The target is the UPF0102 protein B8X00_00290 from Acetobacter: MVERRLSQQAADVHNIANKCSAQQVPASAAKRARGYESYKRGLAAEEAVCQRLRAAGWSILLQRAKTRRGEIDIVAQNGATICFVEVKQRQTLRGAAECLSVTQSRRLYRAAECLLQSHPYWQYENLRFDLFMLDAQGQMEWLEDIIRQM

The starting design is a 67-residue minibinder: MKKSKEEVYNYLRVRIKFLQAIDKDFKPKYSLEELKNMTLEELEEASKELRKISKKIYKKHGLALDD

The predicted pose of the binder on its target:
């Protein structure tokens, strides 16, 4: 039996690290530093959301899941429900809410379908889409079931 | 590239569950148990039918991708 596993690759991490290597000939070192700091804040926000989800009884199935239709921040499961979770971060919670757009929502839903097709043995009866909004102070708001029928 | 009954069945199951999540009016033509009992040829025909229905549902909800 040949074991061939598609290696989980954190392409965003590798991509940032490859481009943000220190001591390169700088066109703009400040821009690269801001990119790395923004990346680090995104990781901390996602981990905080994962911890909140776990405290609420969810198991984390995937983080930063890439598909040809886009990336999904977190995939979690609680019982028969799989939830696709988006994390938005801004200076205020109002700013985070305003970042959600119809176009980003379309990519999220189609990426979720792609991901489900690549994991056909996941067992579930229901699918849900949630949004977490975080401000610069770490205040967090959890919006459940944002797609429900609109 | 040859697809098994299991692969086509799993494709259909996922698509049906996804469509049910986004459209409360969607009623699948076949139950999952009925699909499990189909031949490969029947499953492939069901897949073609579901693809047409999927396009309508995606348009209804603003989720259509340009082909």
């Amino acid at each position: 039996m040949v074991e061939r596993r598609l290696s989980q690759q954190a392409a965003d991490v590798h991509n940032i690290a490859n481009k943000c290597s220190a001591q390169q000939v700088p066109a703009s070192a400040a821009k690269r530093a801001r990119g790395y700091e923004s990346y680090k804040r995104g990781l901390a926000a996602e981990e905080a959301v994962c911890q909140r989800l776990r405290a609420a009884g969810w198991s984390i199935l995937l983080q930063r899941a890439k598909t040809r239709r886009g990336e999904i921040d977190i995939v979690a499961q609680n019982g028969a429900t799989i939830c696709f979770v988006e994390v938005k971060q801004r200076q205020t919670l109002r700013g985070a809410a305003e970042c959600l757009s119809v176009t980003q929502s379309r990519r999220l839903y189609r990426a979720a379908e792609c991901l489900l097709q690549s994991h056909p043995y996941w067992q579930y009866e229901n699918l849900r889409f949630d949004l977490f909004m975080l401000d610069a102070q770490g205040q967090m708001e959890w919006l459940e079931d944002i797609i429900r029928q609109m | 590239m040859k697809k098994s009954k299991e692969e086509v069945y799993n494709y259909l199951r996922v698509r049906i569950k996804f469509l049910q999540a986004i459209d409360k009016d969607f009623k699948p033509k076949y139950s999952l148990e009925e699909l499990k009992n189909m031949t490969l040829e029947e499953l492939e025909e069901a897949s073609k039918e579901l693809r047409k229905i999927s396009k309508k549902i995606y348009k209804k909800h603003g989720l259509a991708l340009d082909d």

The site spans a target helix bearing R106, Y109, R110, E113, L116 and Q117, a loop containing P120, Y124 and E125, and the hydrophobic residues L127, F129 and I147. The binder meets it with helix 1, helix 3 and the tail that follows. All structures and outcomes here come from computer prediction, not from experiment. Edited residues always belong to the binder, and their contact partners to the target.

## Step 1

On helix 1, N10 touches P120, R13 hydrogen-bonds to the W122 backbone, and R15 forms a salt bridge with E113. What do N10F, R13K and R15N do?

Predicted binding is far weaker, and the start remains the running best. The variant cannot be placed reliably, so its contacts are unknown. Losing the charge opposite E113 may contribute.

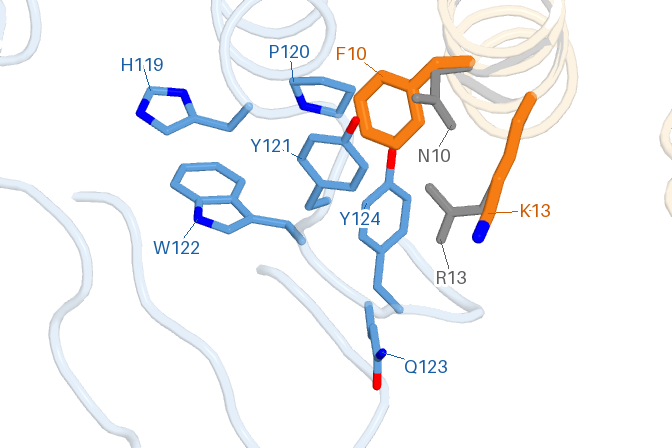
N10F and R13K laid onto the earlier pose near target P120 and W122, with old side chains gray, new ones orange and target residues blue. Only one of the repeated predictions is pictured each time, with dashes for its possible hydrogen bonds; the discussion ignores those that don't recur across predictions.

## Step 2

With N10 against P120, R15 paired with E113 and L12 lacking a steady partner, how do N10H, L12M and R15K fare?

Predicted binding improves, and all three edits carry forward. H10 reaches both P120 and Y121, K15 keeps the salt bridge, and M12 stays off the interface. The ring's broader contact may help, though no edit is tested alone.

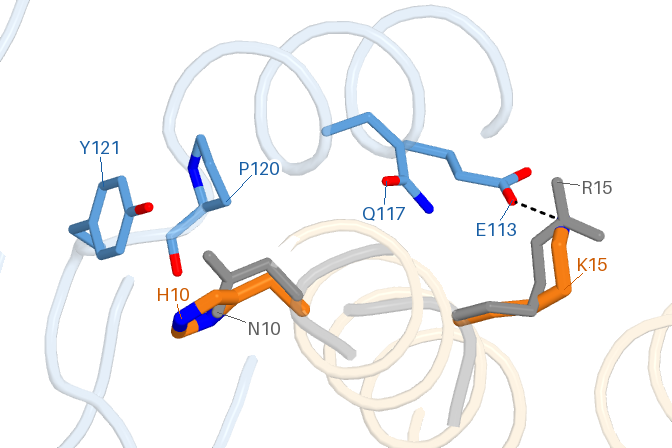
N10H and R15K beside target E113, P120 and Y121.

## Step 3

K17 touches Y124 and pairs with E125, Y58 meets R110 and hydrogen-bonds to E113, and the tail's L63 lies against R106 and Y109. What follows from K17M, Y58A and L63W?

Predicted binding falls far below the running best. M17 keeps its neighbours without the salt bridge, A58 loses steady contact, and W63 extends to S105 and I147 as the binder shifts. Removing one large ring while adding another may disturb the fit.

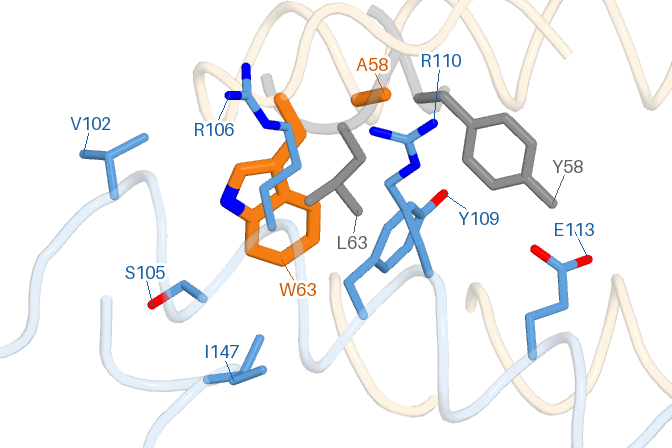
L63W and Y58A near target R106, Y109, R110 and E113.

## Step 4

Y11 contacts Q117, K17 pairs with E125, and Y58 spans R110 and E113. What about Y11F, K17M and Y58V?

They reduce predicted binding and are dropped. In a shifted pose, F11 only grazes Q117, M17 lies along Y124, E125 and L127, and V58 meets Y109. Several polar links vanish together, which may outweigh the new nonpolar contact.

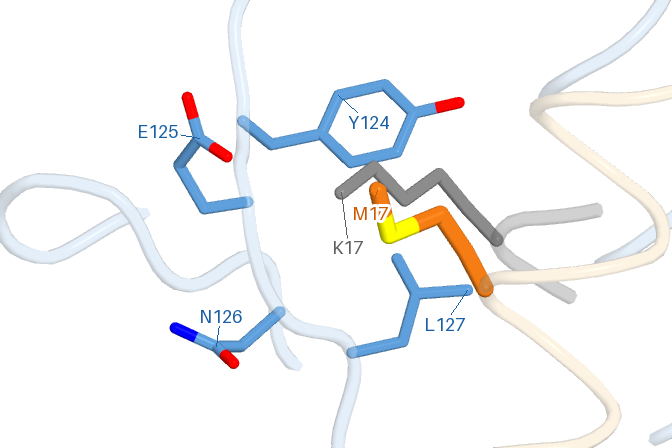
K17M beside target Y124, E125 and L127.

## Step 5

What does K17H do alone, replacing the lysine that touches Y124 and forms a salt bridge with E125?

Predicted binding is weaker, so lysine stays. H17 contacts Y124, E125 and L127, and trades the salt bridge for a hydrogen bond to the E125 backbone. These contacts do not clearly explain the decline.

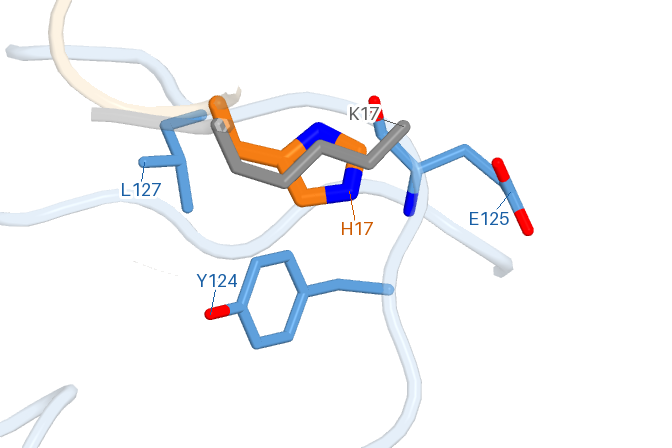
K17H with target Y124, E125 and L127.

## Step 6

K17 sits by Y124 and E125, A21 rests on L127, and A64 brushes R110. How do K17I, A21I and A64V compare?

The running best holds, as predicted binding is much reduced. I17 leaves E125, both isoleucines meet L127, and the V64 backbone hydrogen-bonds to R106. Two branched side chains one helical turn apart may crowd this surface, though the effects cannot be separated.

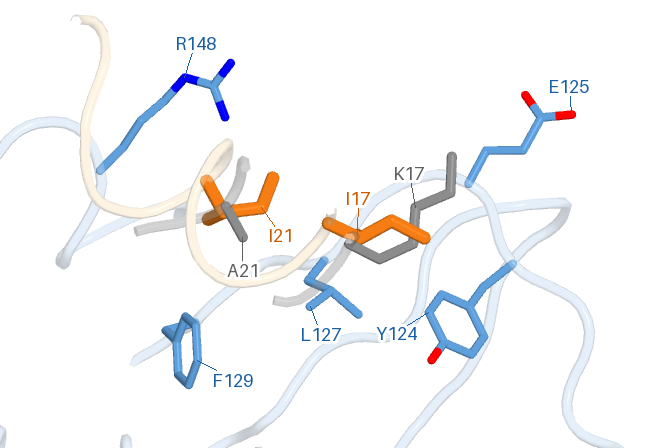
K17I and A21I near target Y124, E125 and L127.

## Step 7

Y58 on helix 3 touches R110 and hydrogen-bonds to E113, while the tail's L65 leans on R106 and R110. What comes of Y58L and L65D?

Predicted binding is stronger, making this the running best. L58 settles against Y109, and D65 forms a salt bridge with R110. The binder shifts, and H10 gains hydrogen bonds to the L116 and Q117 backbones. An acid plausibly suits this arginine-rich patch better than leucine, but either edit could drive the gain.

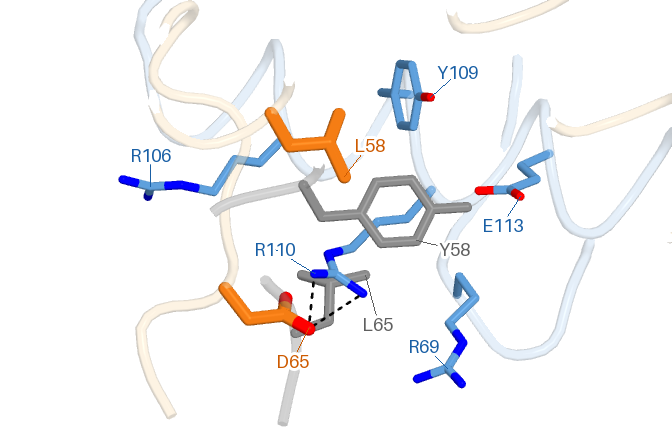
L65D and Y58L beside target R106, Y109, R110 and E113.

## Step 8

K15 pairs with E113, K17 now bonds to both the side chain and backbone of E125, and I22 touches Y109 and I147. What happens with K15H, K17M and I22L?

Predicted binding drops sharply, and none is kept. H15 hydrogen-bonds to E113, M17 stays against the loop, and L22 loses I147. Both lysine salt bridges disappear, as does one from R13 to E125, and the combined losses probably matter.

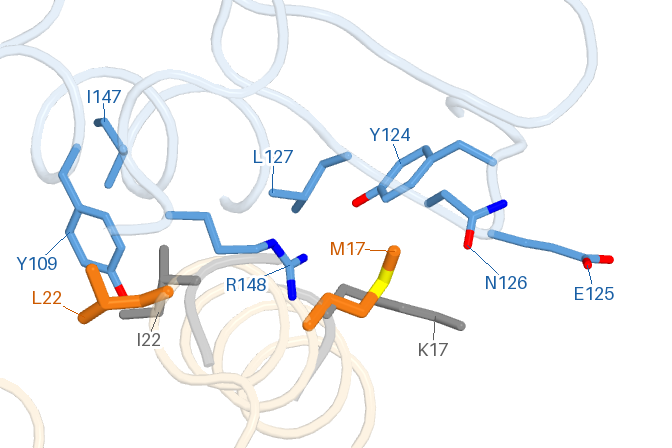
K17M and I22L near target Y109, E125 and I147.

## Step 9

F18 sits among F84, Y109, A112, E113, L116, L127 and F129, while the Y11 and G62 backbones hydrogen-bond to Q117 and R106, respectively. How do Y11N, F18Y and G62S fare?

Weaker predicted binding leaves the running best in place. Y18 hydrogen-bonds to E113 and otherwise retains only Y109, while N11 and S62 make little contact. The added hydroxyl may suit the hydrophobic pocket poorly, although the other edits could contribute.

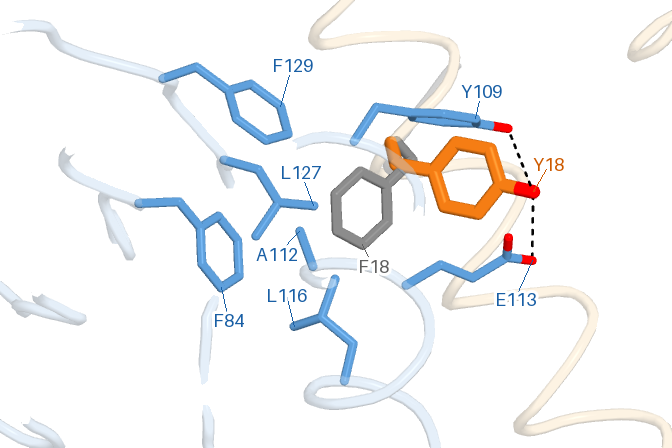
F18Y among target Y109, E113, L116, L127 and F129.

## Step 10

What does F18I do alone, in that same pocket between the target's helix and its strand residues L127 and F129?

It improves predicted binding and joins the running best. I18 touches A112, E113, L116 and L127, while V14 gains E113, A21 gains F129 and K24 reaches R148. A smaller side chain that remains hydrophobic may let the rest of helix 1 seat better.

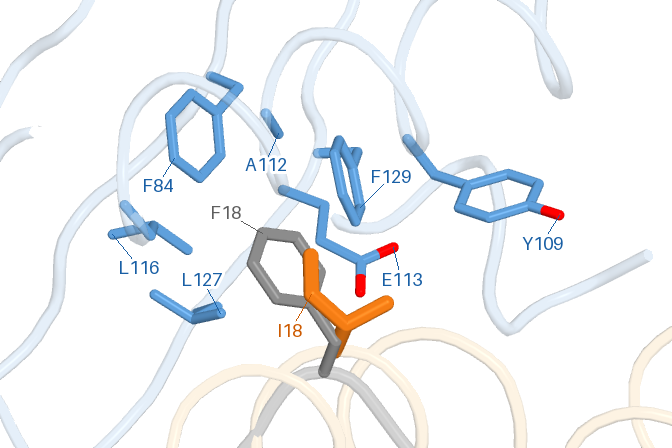
F18I among target A112, E113, L116 and L127.

## Step 11

K17 bonds to E125, Q20 skims R148, and L58 rests on Y109. What is the effect of K17Y, Q20W and L58V?

Predicted binding is about the same, and the edits are not kept. Y17 lies along Y124 through L127 and hydrogen-bonds to E125, the W20 backbone bonds to R148, and V58 retains Y109. These contacts may offset the lost salt bridge.

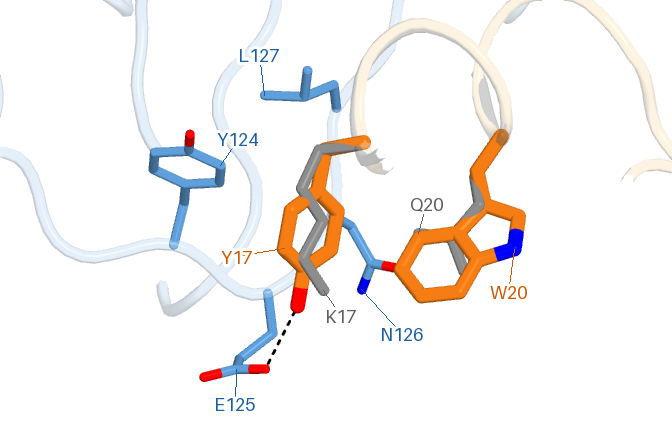
K17Y and Q20W with target Y124, E125, N126 and L127.

## Step 12

Y11 now only grazes Q117. How does Y11R compare?

Predicted binding is essentially unchanged, so tyrosine stays. R11 is just as marginal at Q117, suggesting that the added charge has little to engage.

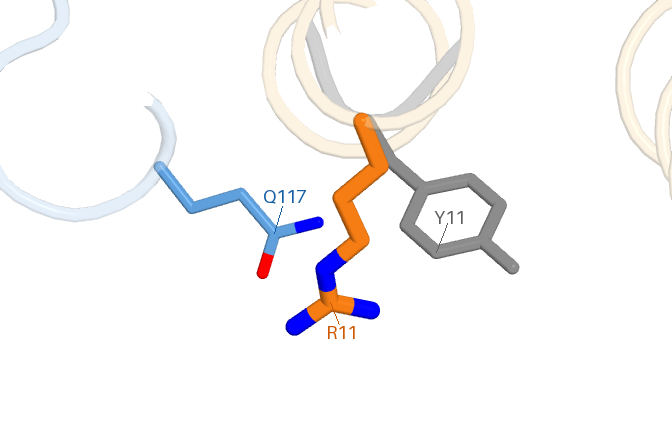
Y11R beside target Q117.

## Step 13

S4, in a binder loop, has no steady partner, and Y11 brushes Q117. What do S4T and Y11E bring?

Neither carries forward, since predicted binding stays level. T4 remains off the interface. E11 makes fuller contact with Q117, apparently to little benefit.

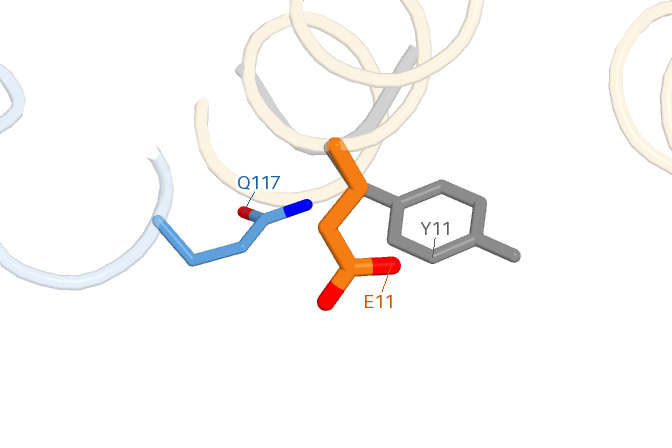
Y11E next to target Q117.

## Step 14

R13 now lies against Y124, hydrogen-bonds to it and pairs with E125. What follows from R13F?

Predicted binding holds steady, and arginine is retained. F13 touches Y124 without any of the polar links, and K17 also loses its salt bridge to E125. Those bonds may be worth little, perhaps because water competes for them.

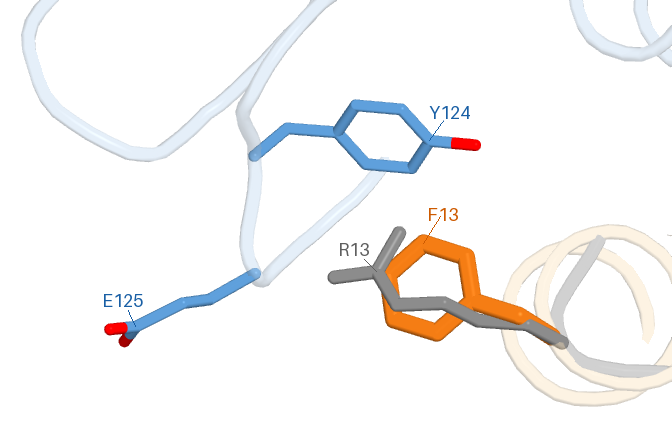
R13F near target Y124 and E125.

## Step 15

I22 contacts Y109 and I147, and L63 nestles against S105, R106 and Y109. What about I22D and L63Q?

Predicted binding is far weaker, and both edits are discarded. No dependable arrangement of the complex emerges. Burying polar groups is costly, so placing them around Y109 is a plausible cause, with each edit's share unknown.

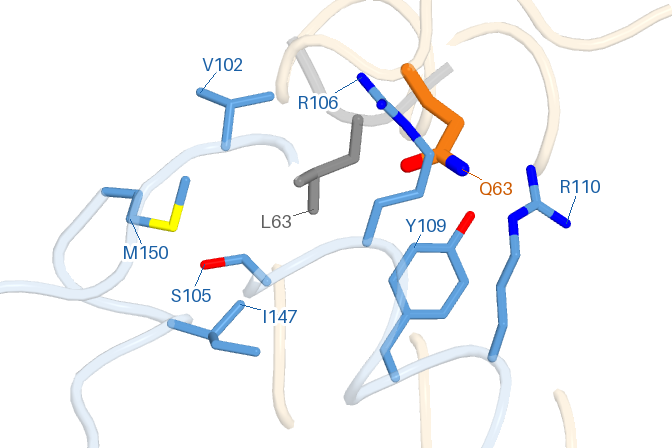
L63Q laid onto the earlier pose near target S105, R106 and Y109.

## Step 16

V14 faces E113, L116 and Q117 on the target helix. What does V14I do?

Predicted binding hardly moves, so valine stays. I14 keeps the same partners, while H10 loses its bonds to the L116 and Q117 backbones. The extra carbon seems tolerated without adding anything.

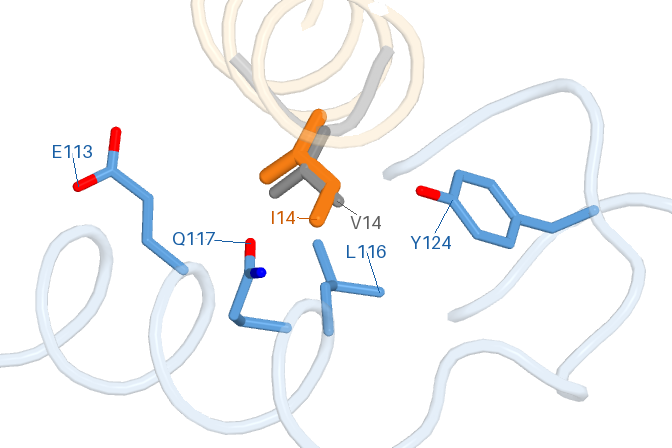
V14I against target E113, L116 and Q117.

## Step 17

K17 touches Y124 and L127 and bonds to E125. How does K17Y fare alone?

It roughly matches the running best in predicted binding and is not adopted. Y17 spreads across Y124 through L127, and the Q20 backbone bonds to R148, while both salt bridges to E125 disappear. Broad aromatic contact may substitute for charge here.

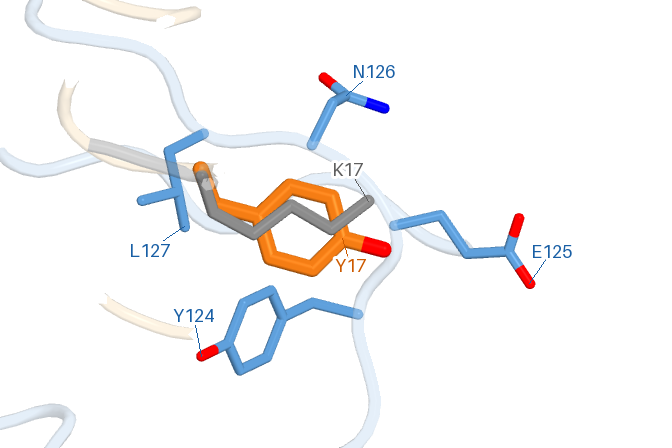
K17Y along target Y124, E125, N126 and L127.

## Step 18

Y11 and Q20 make only glancing contact with Q117 and R148, respectively. What comes of Y11E and Q20E?

There is no clear change in predicted binding, and the running best stands. E11 rests on Q117, while E20 forms no salt bridge with R148. Both positions appear peripheral.

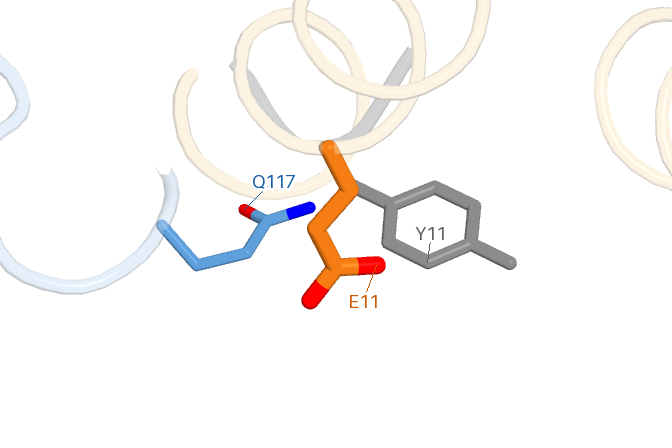
Y11E with target Q117.

## The resulting design

The overall best comes from step 10 and carries N10H, L12M, R15K, F18I, Y58L and L65D. Its interface is modelled with confidence, and its predicted binding is far stronger than the start's.

Its sequence is: MKKSKEEVYHYMRVKIKILQAIDKDFKPKYSLEELKNMTLEELEEASKELRKISKKILKKHGLADDD

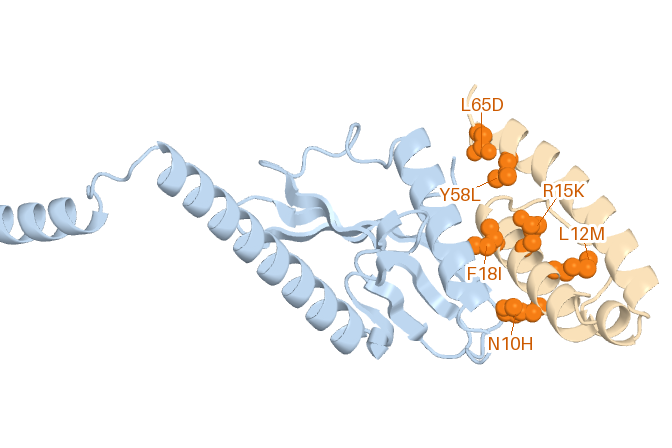
The final complex, with the target pale blue, the binder pale orange and side chains that differ from the start as orange spheres.

## What does this target want from a binder?

The predictions favor a hydrophobic face on helix 1, made of V14, I18, A21 and I22, covering target Y109, L116, L127, F129 and I147. Isoleucine over phenylalanine at binder position 18 is the only gain traced to a single edit. Binder L58 and L63 extend this nonpolar surface around target Y109.

Around that core, the favored design has H10 bonding to the target backbone, K15 opposite target E113, and D65 opposite target R110, though each arrives alongside other edits. The tail's backbone also hydrogen-bonds to target R106. At binder position 17, lysine and tyrosine fare alike, so a salt bridge appears optional. Positions 4, 11, 13 and 20 tolerate the replacements tried on the final design.

The predictions argue against histidine at position 17. With less certainty, because the edits come in groups, they also disfavor methionine or isoleucine there, polar side chains at 18, 22 and 63, extra bulk at 21 and 63, and loss of the positive charge at 15.